Client: The target is a nif-specific ferredoxin III from Candidatus Woesearchaeota, or possibly one domain of it, and the binder is an antibody Fv.

Target sequence: MAELSIISLKVQTSITKAGKLWIPKYFLGCDEDKCISCGQCVQTCPRGVLKLDRIGTRIVSTISDPDNCIGCTACMNACKNQCIICAAKRL

Starting Fv: VH: EVQLQQSGAELVKPGASVKLSCKASGYTFTDYYMHWVKQRPGQGLEWIGLIVPSFGTTYYNEKFKTRATLTVDKSSSTAYMQLSSLTSEDSAVYYCARADRRSRYMVMDVWGTGTTVTVSS VL: QIVLTQSPALMAASPGEKVTITCSVSSSVSSPSSHWYQQKSETSPKPWIYGASNLASGVPIRFSGSGSGTSYSLTISSLEAEDAATYYCQQSNDDSDTFGGGTKLEIK

Co-folded model of the target and the binder:
């Protein structure tokens, strides 16, 4: 039912080198209240597009180069506090 | 007991560099941001910058950005500030101060005792 | 660049008087980013009020803080001799911290 789910959501899809369909989920932001500024998401990003940024009284993960995000969700999976929000690109 | 122990007084020449230390004890060093603050004799407080010890990311006051370098050594729970191209304007007490990274506030809750730097020819 | 202007720069008051110190901010900031520090002669500053209105540990209840946006204040309901100090406001904004110039409070 992956094809029906993809059609229902109207989201961008991609294909792995092995030919499997998947849904890239791009970095949208960080829950500032949960972030502890550990930097794990920055270190794990394979494209190096995240940074810790200061916003008011918070130092949180942000994206410095959104066009290079590949939607792999490595940052979300590395975050122990579940702070990272990634979402599919809507068509 | 939470303490920030700062290095001893420095007497330096104009144009030189100085590296100040701030040794933390009584808490988990990487749970707190470390600020550095300048205070000239008889004058107010001036923020220099901060470092995130867990990752090493730094943020500077633009006034100091080209001359100040903040670093940490996590294994010794010590923060450092290097200040280069010293002038008489840099004669001051320099404080380190921590802020809890889990707090929604960036309040400096514990301050070091300060290091006096005197720049004279 | 946010500029903090404290008023007055210097004041004297008698024991028992109500004292109010103000901090004017050049552009609007959130209350969680506004703090006050007390510094006595020859000592390090101490946190006094944080997030505009919360008392730091050990601060007497005669102290209070208030404000929002561009105007913040520290109030002492009944001045005591031990309150003689310099008080600094601070803002923790998006890309820096800024201190006010300080208010030196003396006992008459």
């Amino acid at each position: 039912m992956a094809e029906l789910s993809i059609i229902s959501l109207k989201v961008q899809t991609s294909i792995t080198k092995a030919g499997k369909l998947w849904i890239p989920k791009y970095f949208l932001g960080c829950d500032e209240d949960k972030c502890i500024s550990c930097g794990q998401c920055v270190q794990t990003c394979p494209r190096g597009v995240l940074k810790l940024d200061r916003i008011g009284t918070r130092i949180v993960s942000t994206i410095s180069d959104p066009d290079n995000c590949i939607g792999c969700t490595a940052c979300m999976n590395a975050c122990k506090n579940q702070c990272i929000i990634c979402a599919a690109k809507r068509l | 007991e939470v303490q920030l122990q700062q290095s001893g007084a420095e007497l330096v020449k104009p144009g030189a560099s100085v590296k100040l230390s701030c040794k933390a004890s009584g808490y988990t060093f990487t749970d707190y941001y470390m600020h550095w603050v300048k205070q000239r004799p008889g004058q107010g407080l001036e923020w220099i910058g901060l470092i995130v010890p867990s990752f090493g990311t730094t943020y500077y006051n633009e006034k100091f950005k080209t001359r100040a370098t903040l670093t940490v050594d996590k294994s010794s729970s010590t923060a450092y500030m290097q200040l280069s191209s010293l002038t008489s304007e840099d004669s001051a007490v320099y404080y380190c101060a921590r802020a809890d990274r889990r707090s929604r506030y960036m309040v400096m809750d514990v301050w070091g005792t300060g290091t006096t730097v005197t720049v004279s020819s | 660049q946010i500029v903090l202007t404290q008023s007055p720069a210097l004041m004297a008051a008698s024991p028992g008087e109500k004292v109010t110190i103000t901090c004017s901010v050049s552009s609007s900031v959130s209350s969680p980013s506004s703090h006050w520090y007390q510094q006595k002669s020859e000592t390090s500053p101490k946190p006094w009020i944080y997030g505009a209105s919360n008392l730091a540990s050990g601060v007497p209840i005669r102290f209070s803080g208030s404000g929002s946006g561009t105007s913040y204040s520290l109030t002492i309901s009944s001045l005591e001799a031990e309150d003689a100090a310099t008080y600094y406001c601070q803002q923790s904004n998006d890309d820096s911290d800024t201190f006010g110039g300080g208010t030196k409070l003396e006992i008459k």

Where do they meet?

Consultant: The site includes the target loop around Ile36 and Ser37, a neighboring helix, and the strands and turn from Leu52 to Ile59. Numbering is sequential along each chain, including the binder's VH and VL. All structures and binding effects here come from computation, not experiment.

Client: After VH Arg101Val + VH Arg104Lys, how well does this Fv bind?

Consultant: Far better, according to the prediction, so both mutations enter the running best. In CDR-H3, Val101 gives up arginine's hydrogen bond to the backbone of target Ile36 but still rests against that hydrophobic residue. Lys104 keeps the backbone hydrogen bond to target Thr57 and, though still positive, no longer has a close approach to target Arg58. A better nonpolar match or less repulsion could explain the gain; this step cannot separate them.

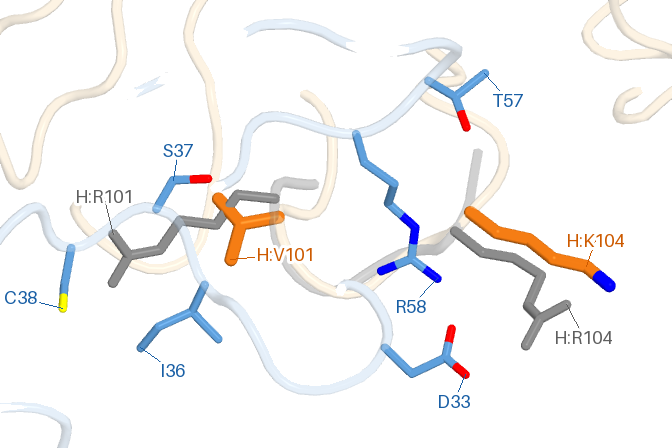
VH Arg101Val + VH Arg104Lys near target Ile36, Thr57 and Arg58, with old side chains gray, new ones orange and target residues blue. The close-ups each come from a single predicted structure, whose polar contacts are dashed; the text counts only contacts that most of the models share.

Client: Is binding preserved, improved or reduced following VH Phe55Trp + VH Val101Arg?

Consultant: Greatly reduced, in the model. Phe55 in CDR-H2 lies against target Gly39, Val42 and Leu52, and VH Val101 against target Ile36. The variant cannot be placed reliably. Tryptophan may be too bulky, and restoring arginine may undo part of the earlier gain.

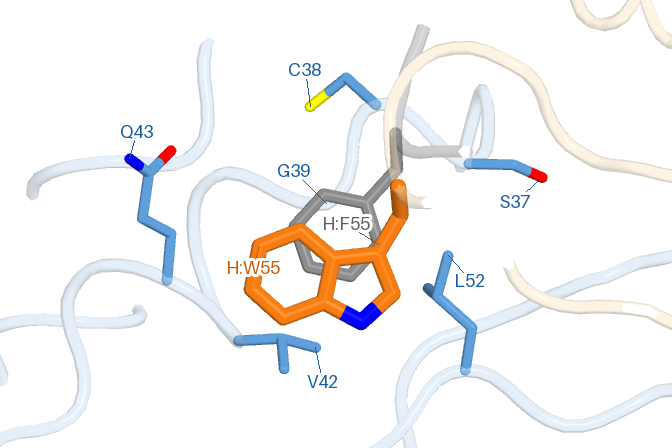
VH Phe55Trp beside target Gly39, Val42 and Leu52.

Client: Does VH Leu50Tyr + VL Asp95Glu bind less or more avidly than the running best?

Consultant: Much less avidly, by prediction. Leu50 in CDR-H2 meets target Ile59, while Asp95 in CDR-L3 only grazes target Arg54. Tyrosine might crowd a snug aliphatic contact, but there is no trustworthy pose to confirm that.

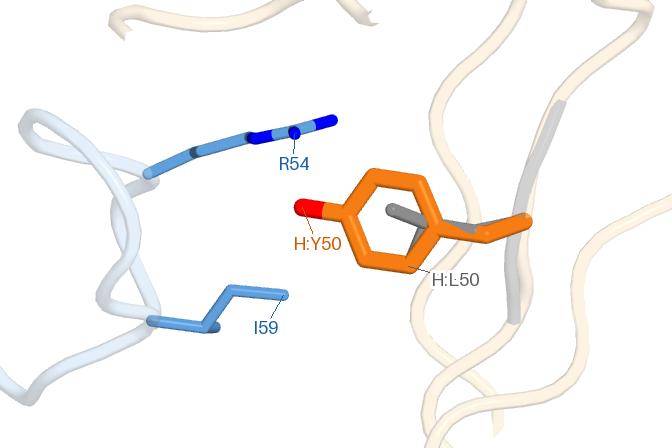
VH Leu50Tyr laid onto the earlier design's pose, with target Arg54 and Ile59.

Client: True or false: VH Phe55Gly + VL Ser96Pro changes binding very little.

Consultant: False; predicted binding deteriorates sharply, and the pose becomes uncertain. Glycine removes the ring covering target Val42 and Leu52. Ser96 hardly reaches target Arg54, but proline there could reshape CDR-L3, so either mutation may contribute.

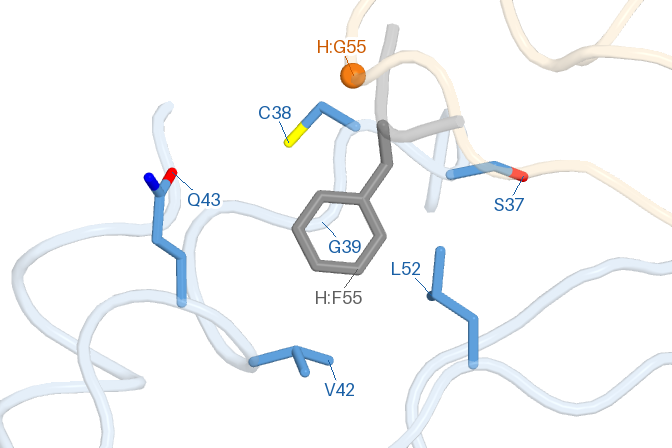
VH Phe55Gly with target Gly39, Val42 and Leu52.

Client: Does VH Tyr33Asp + VH Arg102Trp improve complementarity?

Consultant: No, modelled binding worsens greatly. Tyr33 in CDR-H1 hydrogen-bonds to target Ser37 and leans on target Ile59; Arg102 in CDR-H3 lies along target Ile36. Aspartate probably lacks tyrosine's reach and nonpolar surface, and rigid tryptophan may not fit where flexible arginine does. No dependable complex emerges to settle it.

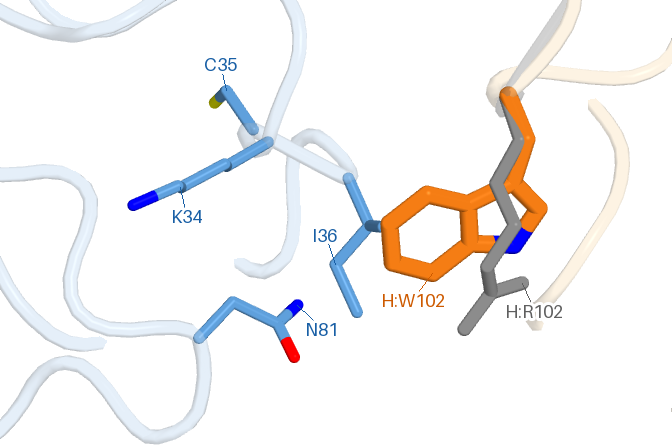
VH Arg102Trp laid onto the earlier design's pose, near target Lys34, Ile36 and Asn81.

Client: Is VH Arg102Asn + VH Lys104Asn going to bind worse?

Consultant: Yes, it is expected to. These CDR-H3 positions keep their contact with target Ile36 and backbone bond to target Thr57, and VH Asn104 even adds a hydrogen bond to target Arg58. The contacts do not explain the loss, and an extra hydrogen bond is no guarantee of improvement.

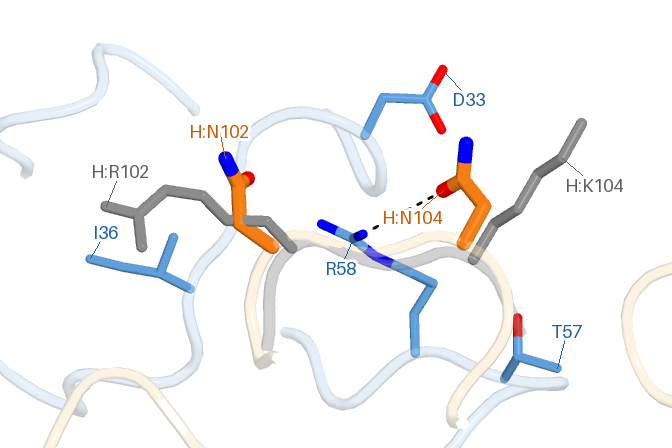
VH Arg102Asn + VH Lys104Asn with target Ile36, Thr57 and Arg58.

Client: How well does the Fv bind after VL Ser92Ala?

Consultant: Better, the prediction says, and the mutation joins the running best. This CDR-L3 serine skims target Arg54 and Thr57; alanine does likewise and also brushes target Gly56. Shedding a hydroxyl may make this edge cheaper to bury, though no substantial new contact appears.

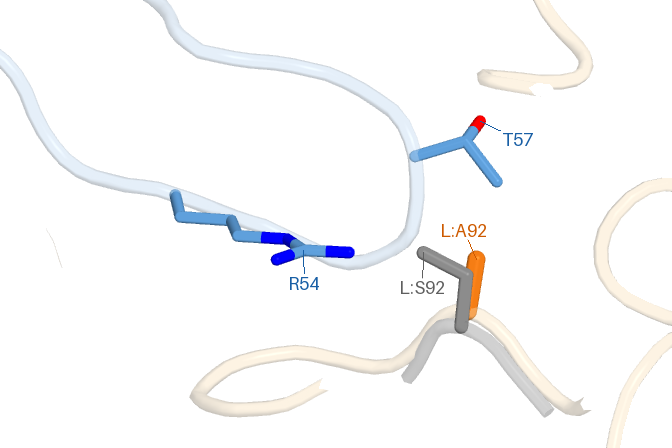
VL Ser92Ala near target Arg54 and Thr57.

Client: Does VH Ser103Tyr + VL Ser33His preserve, improve or reduce binding?

Consultant: It greatly reduces computed binding. In CDR-H3, Tyr103 loses serine's faint contact with target Thr57 and stays marginal to target Arg58. In CDR-L1, His33 presses on target Thr57, which serine only grazed. Larger rings may crowd this turn, but neither mutation is isolated.

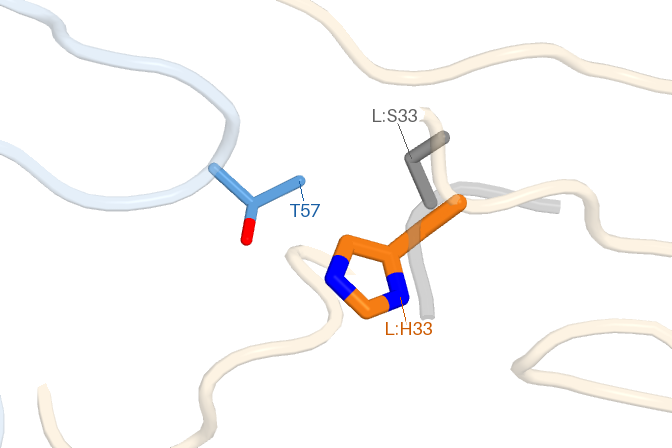
VL Ser33His beside target Thr57.

Client: Would VH Phe55Leu + VH Val101Ile bind less or more avidly than the running best?

Consultant: Far less avidly, in the model. VH Leu55 keeps target Val42 and Leu52 and reaches Gln43, but loses the ring's contacts with Cys38 and Gly39. VH Ile101 still meets target Ile36. A new hydrogen bond from VH Ser54 to the target Cys38 backbone apparently cannot offset the lost ring, the added bulk at VH 101, or both.

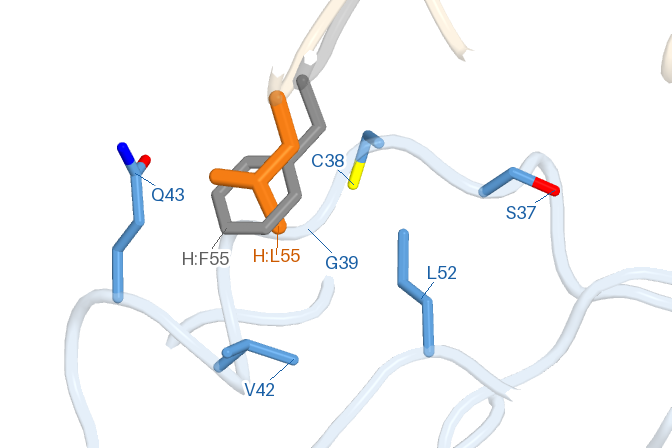
VH Phe55Leu with target Cys38, Gly39, Val42, Gln43 and Leu52.

Client: True or false: VH Ser103Pro makes little difference to binding.

Consultant: False; predicted binding deteriorates. Serine's slight contacts with target Thr57 and Arg58 disappear. Since they are so slight, the cost may come instead from proline constraining the CDR-H3 backbone.

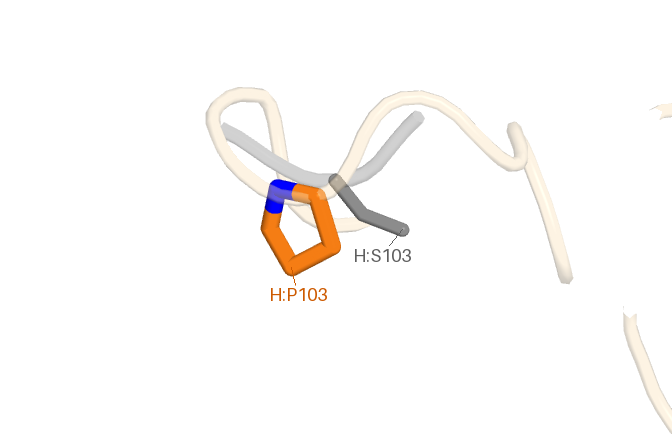
VH Ser103Pro, with no target residue close enough to be drawn.

Client: Does VH Leu50Ile + VH Arg102Phe improve the fit?

Consultant: No, computed binding is far worse, with no reliable arrangement of the complex. The original residues contact target Ile59 and Ile36, respectively. Both replacements are hydrophobic, which suggests that offering nonpolar groups to these isoleucines is not enough and that shape also matters.

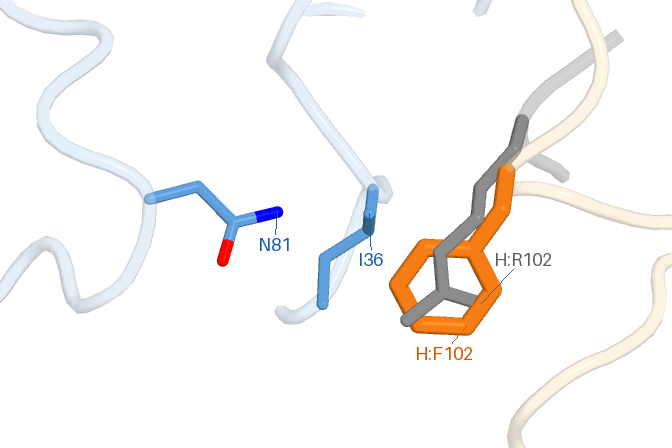
VH Arg102Phe near target Ile36 and Asn81.

Client: Will VH Phe55Ser bind worse?

Consultant: Yes, worse by prediction. Serine hydrogen-bonds to the backbone of target Ser37 but abandons Cys38, Gly39, Val42 and Leu52. This single mutation suggests that covering the largely nonpolar patch is worth more than that polar bond.

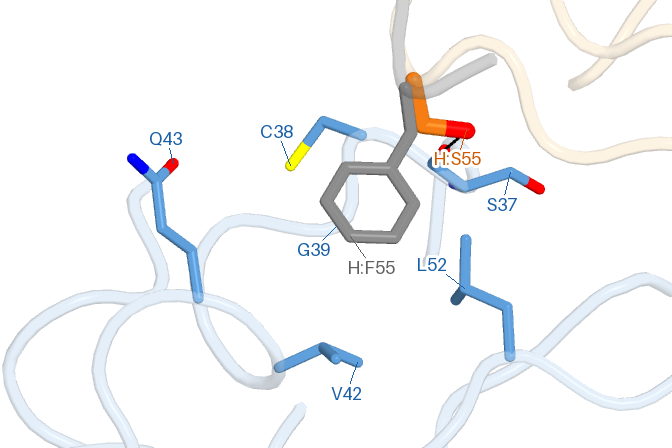
VH Phe55Ser with target Ser37, Gly39, Val42 and Leu52.

Client: After VH Phe55Arg + VH Tyr105Phe, how well does it bind?

Consultant: Much less well, the model indicates. VH Arg55 still reaches target Cys38, Gly39 and Leu52, but loses Val42 and brings charge to a patch that probably disfavors it. CDR-H3 position 105 only brushes target Thr57 with either ring, though the lost hydroxyl could matter within the antibody.

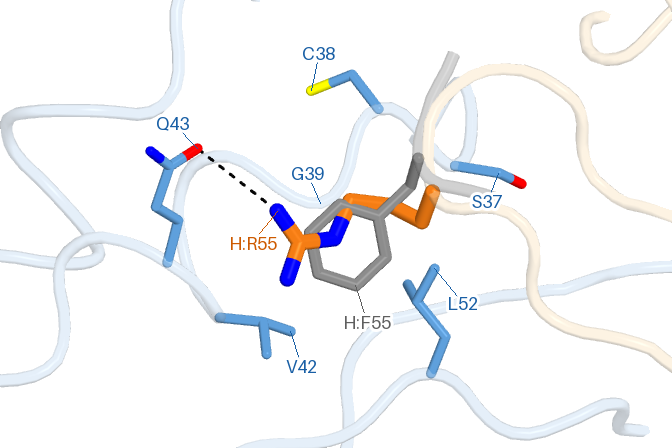
VH Phe55Arg beside target Cys38, Gly39, Val42 and Leu52.

Client: Following VH Thr57Ser + VH Ala99Ser, is binding preserved, improved or reduced?

Consultant: Improved, as computed, and both mutations are carried forward. CDR-H2 position 57 remains at the fringe of target Leu52, and CDR-H3 position 99 has no lasting target contact either way. Elsewhere, VH Phe55 gains contact with target Gln43, and VH Tyr59 with target Asp53. The benefit may be indirect, with the loops settling slightly differently.

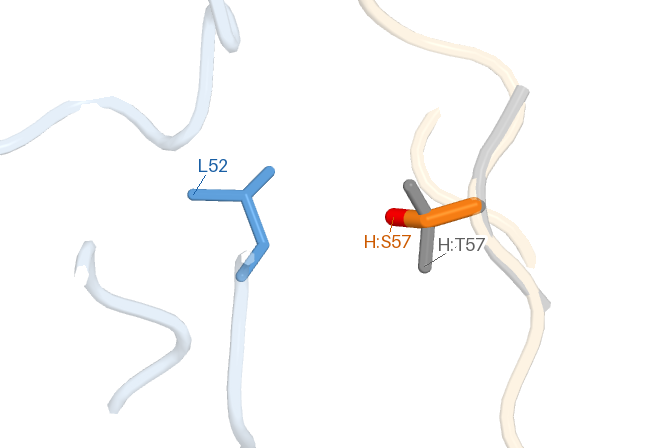
VH Thr57Ser near target Leu52.

Client: Does VH Phe55Leu + VH Arg102Lys bind less or more avidly than the running best?

Consultant: It is predicted to bind less avidly. VH Lys102 keeps arginine's contact with target Ile36. VH Leu55 holds most of the patch but again loses target Cys38, which VH Ser54 picks up. That fits a preference for the flat ring, although lysine may share the cost.

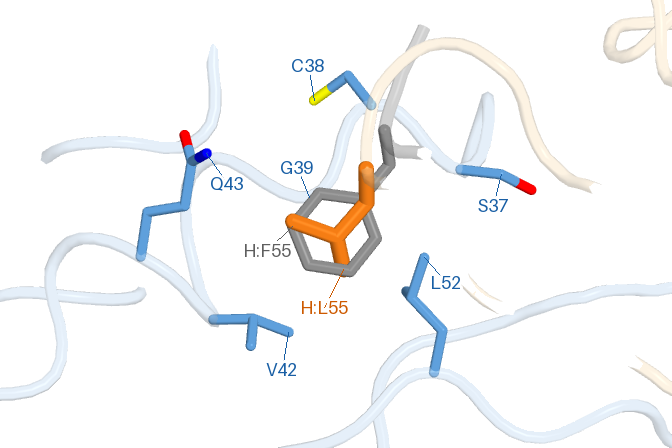
VH Phe55Leu among target Cys38, Gly39, Val42, Gln43 and Leu52.

Client: True or false: VL Asp95Thr changes binding very little.

Consultant: True in the model, so the running best keeps aspartate. Neither side chain at this CDR-L3 position engages the target consistently, which probably explains the indifference.

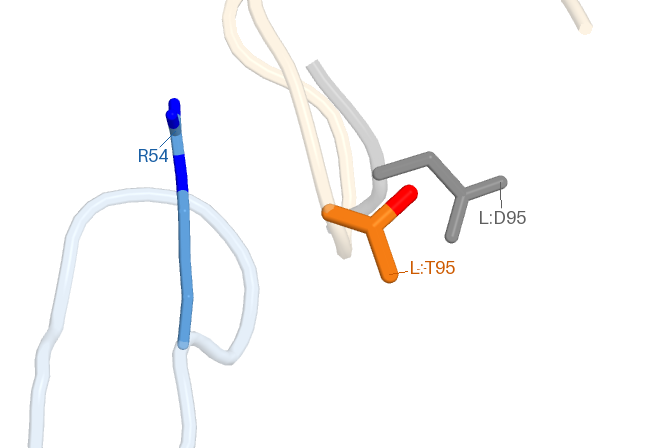
VL Asp95Thr with target Arg54.

Client: Which design comes out best overall?

Consultant: The one carrying VH Thr57Ser + VH Ala99Ser + VH Arg101Val + VH Arg104Lys + VL Ser92Ala. It is predicted to bind far better than the start, with a confidently modelled interface.

Final Fv: VH: EVQLQQSGAELVKPGASVKLSCKASGYTFTDYYMHWVKQRPGQGLEWIGLIVPSFGSTYYNEKFKTRATLTVDKSSSTAYMQLSSLTSEDSAVYYCARSDVRSKYMVMDVWGTGTTVTVSS VL: QIVLTQSPALMAASPGEKVTITCSVSSSVSSPSSHWYQQKSETSPKPWIYGASNLASGVPIRFSGSGSGTSYSLTISSLEAEDAATYYCQQANDDSDTFGGGTKLEIK

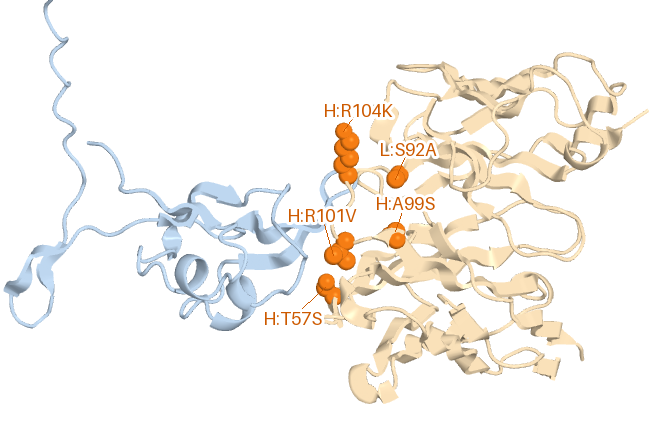
The final complex, with the target pale blue, the binder pale orange and side chains that differ from the start as orange spheres.

Client: What does this target want from a binder?

Consultant: The predictions favor closely fitted nonpolar contacts: phenylalanine at VH 55 over target Cys38, Gly39, Val42 and Leu52; VH Tyr33, Leu50, Val52, Tyr59 and Met106 around target Ile59; and compact VH Val101 with flexible VH Arg102 against target Ile36.

Polar anchors accompany them. VH Tyr33 and Ser54 hydrogen-bond to target Ser37, the VH Lys104 backbone bonds to target Thr57, and VL Asp97 forms a salt bridge with target Arg54. At the margins, the predictions favor small residues: alanine at VL 92 and the serine pair at VH 57 and 99.

They argue against replacing VH Phe55 or putting proline at VH 103. More tentatively, because those mutations come in pairs, they discourage changing VH 33, 50 or 102, or adding rings around target Thr57.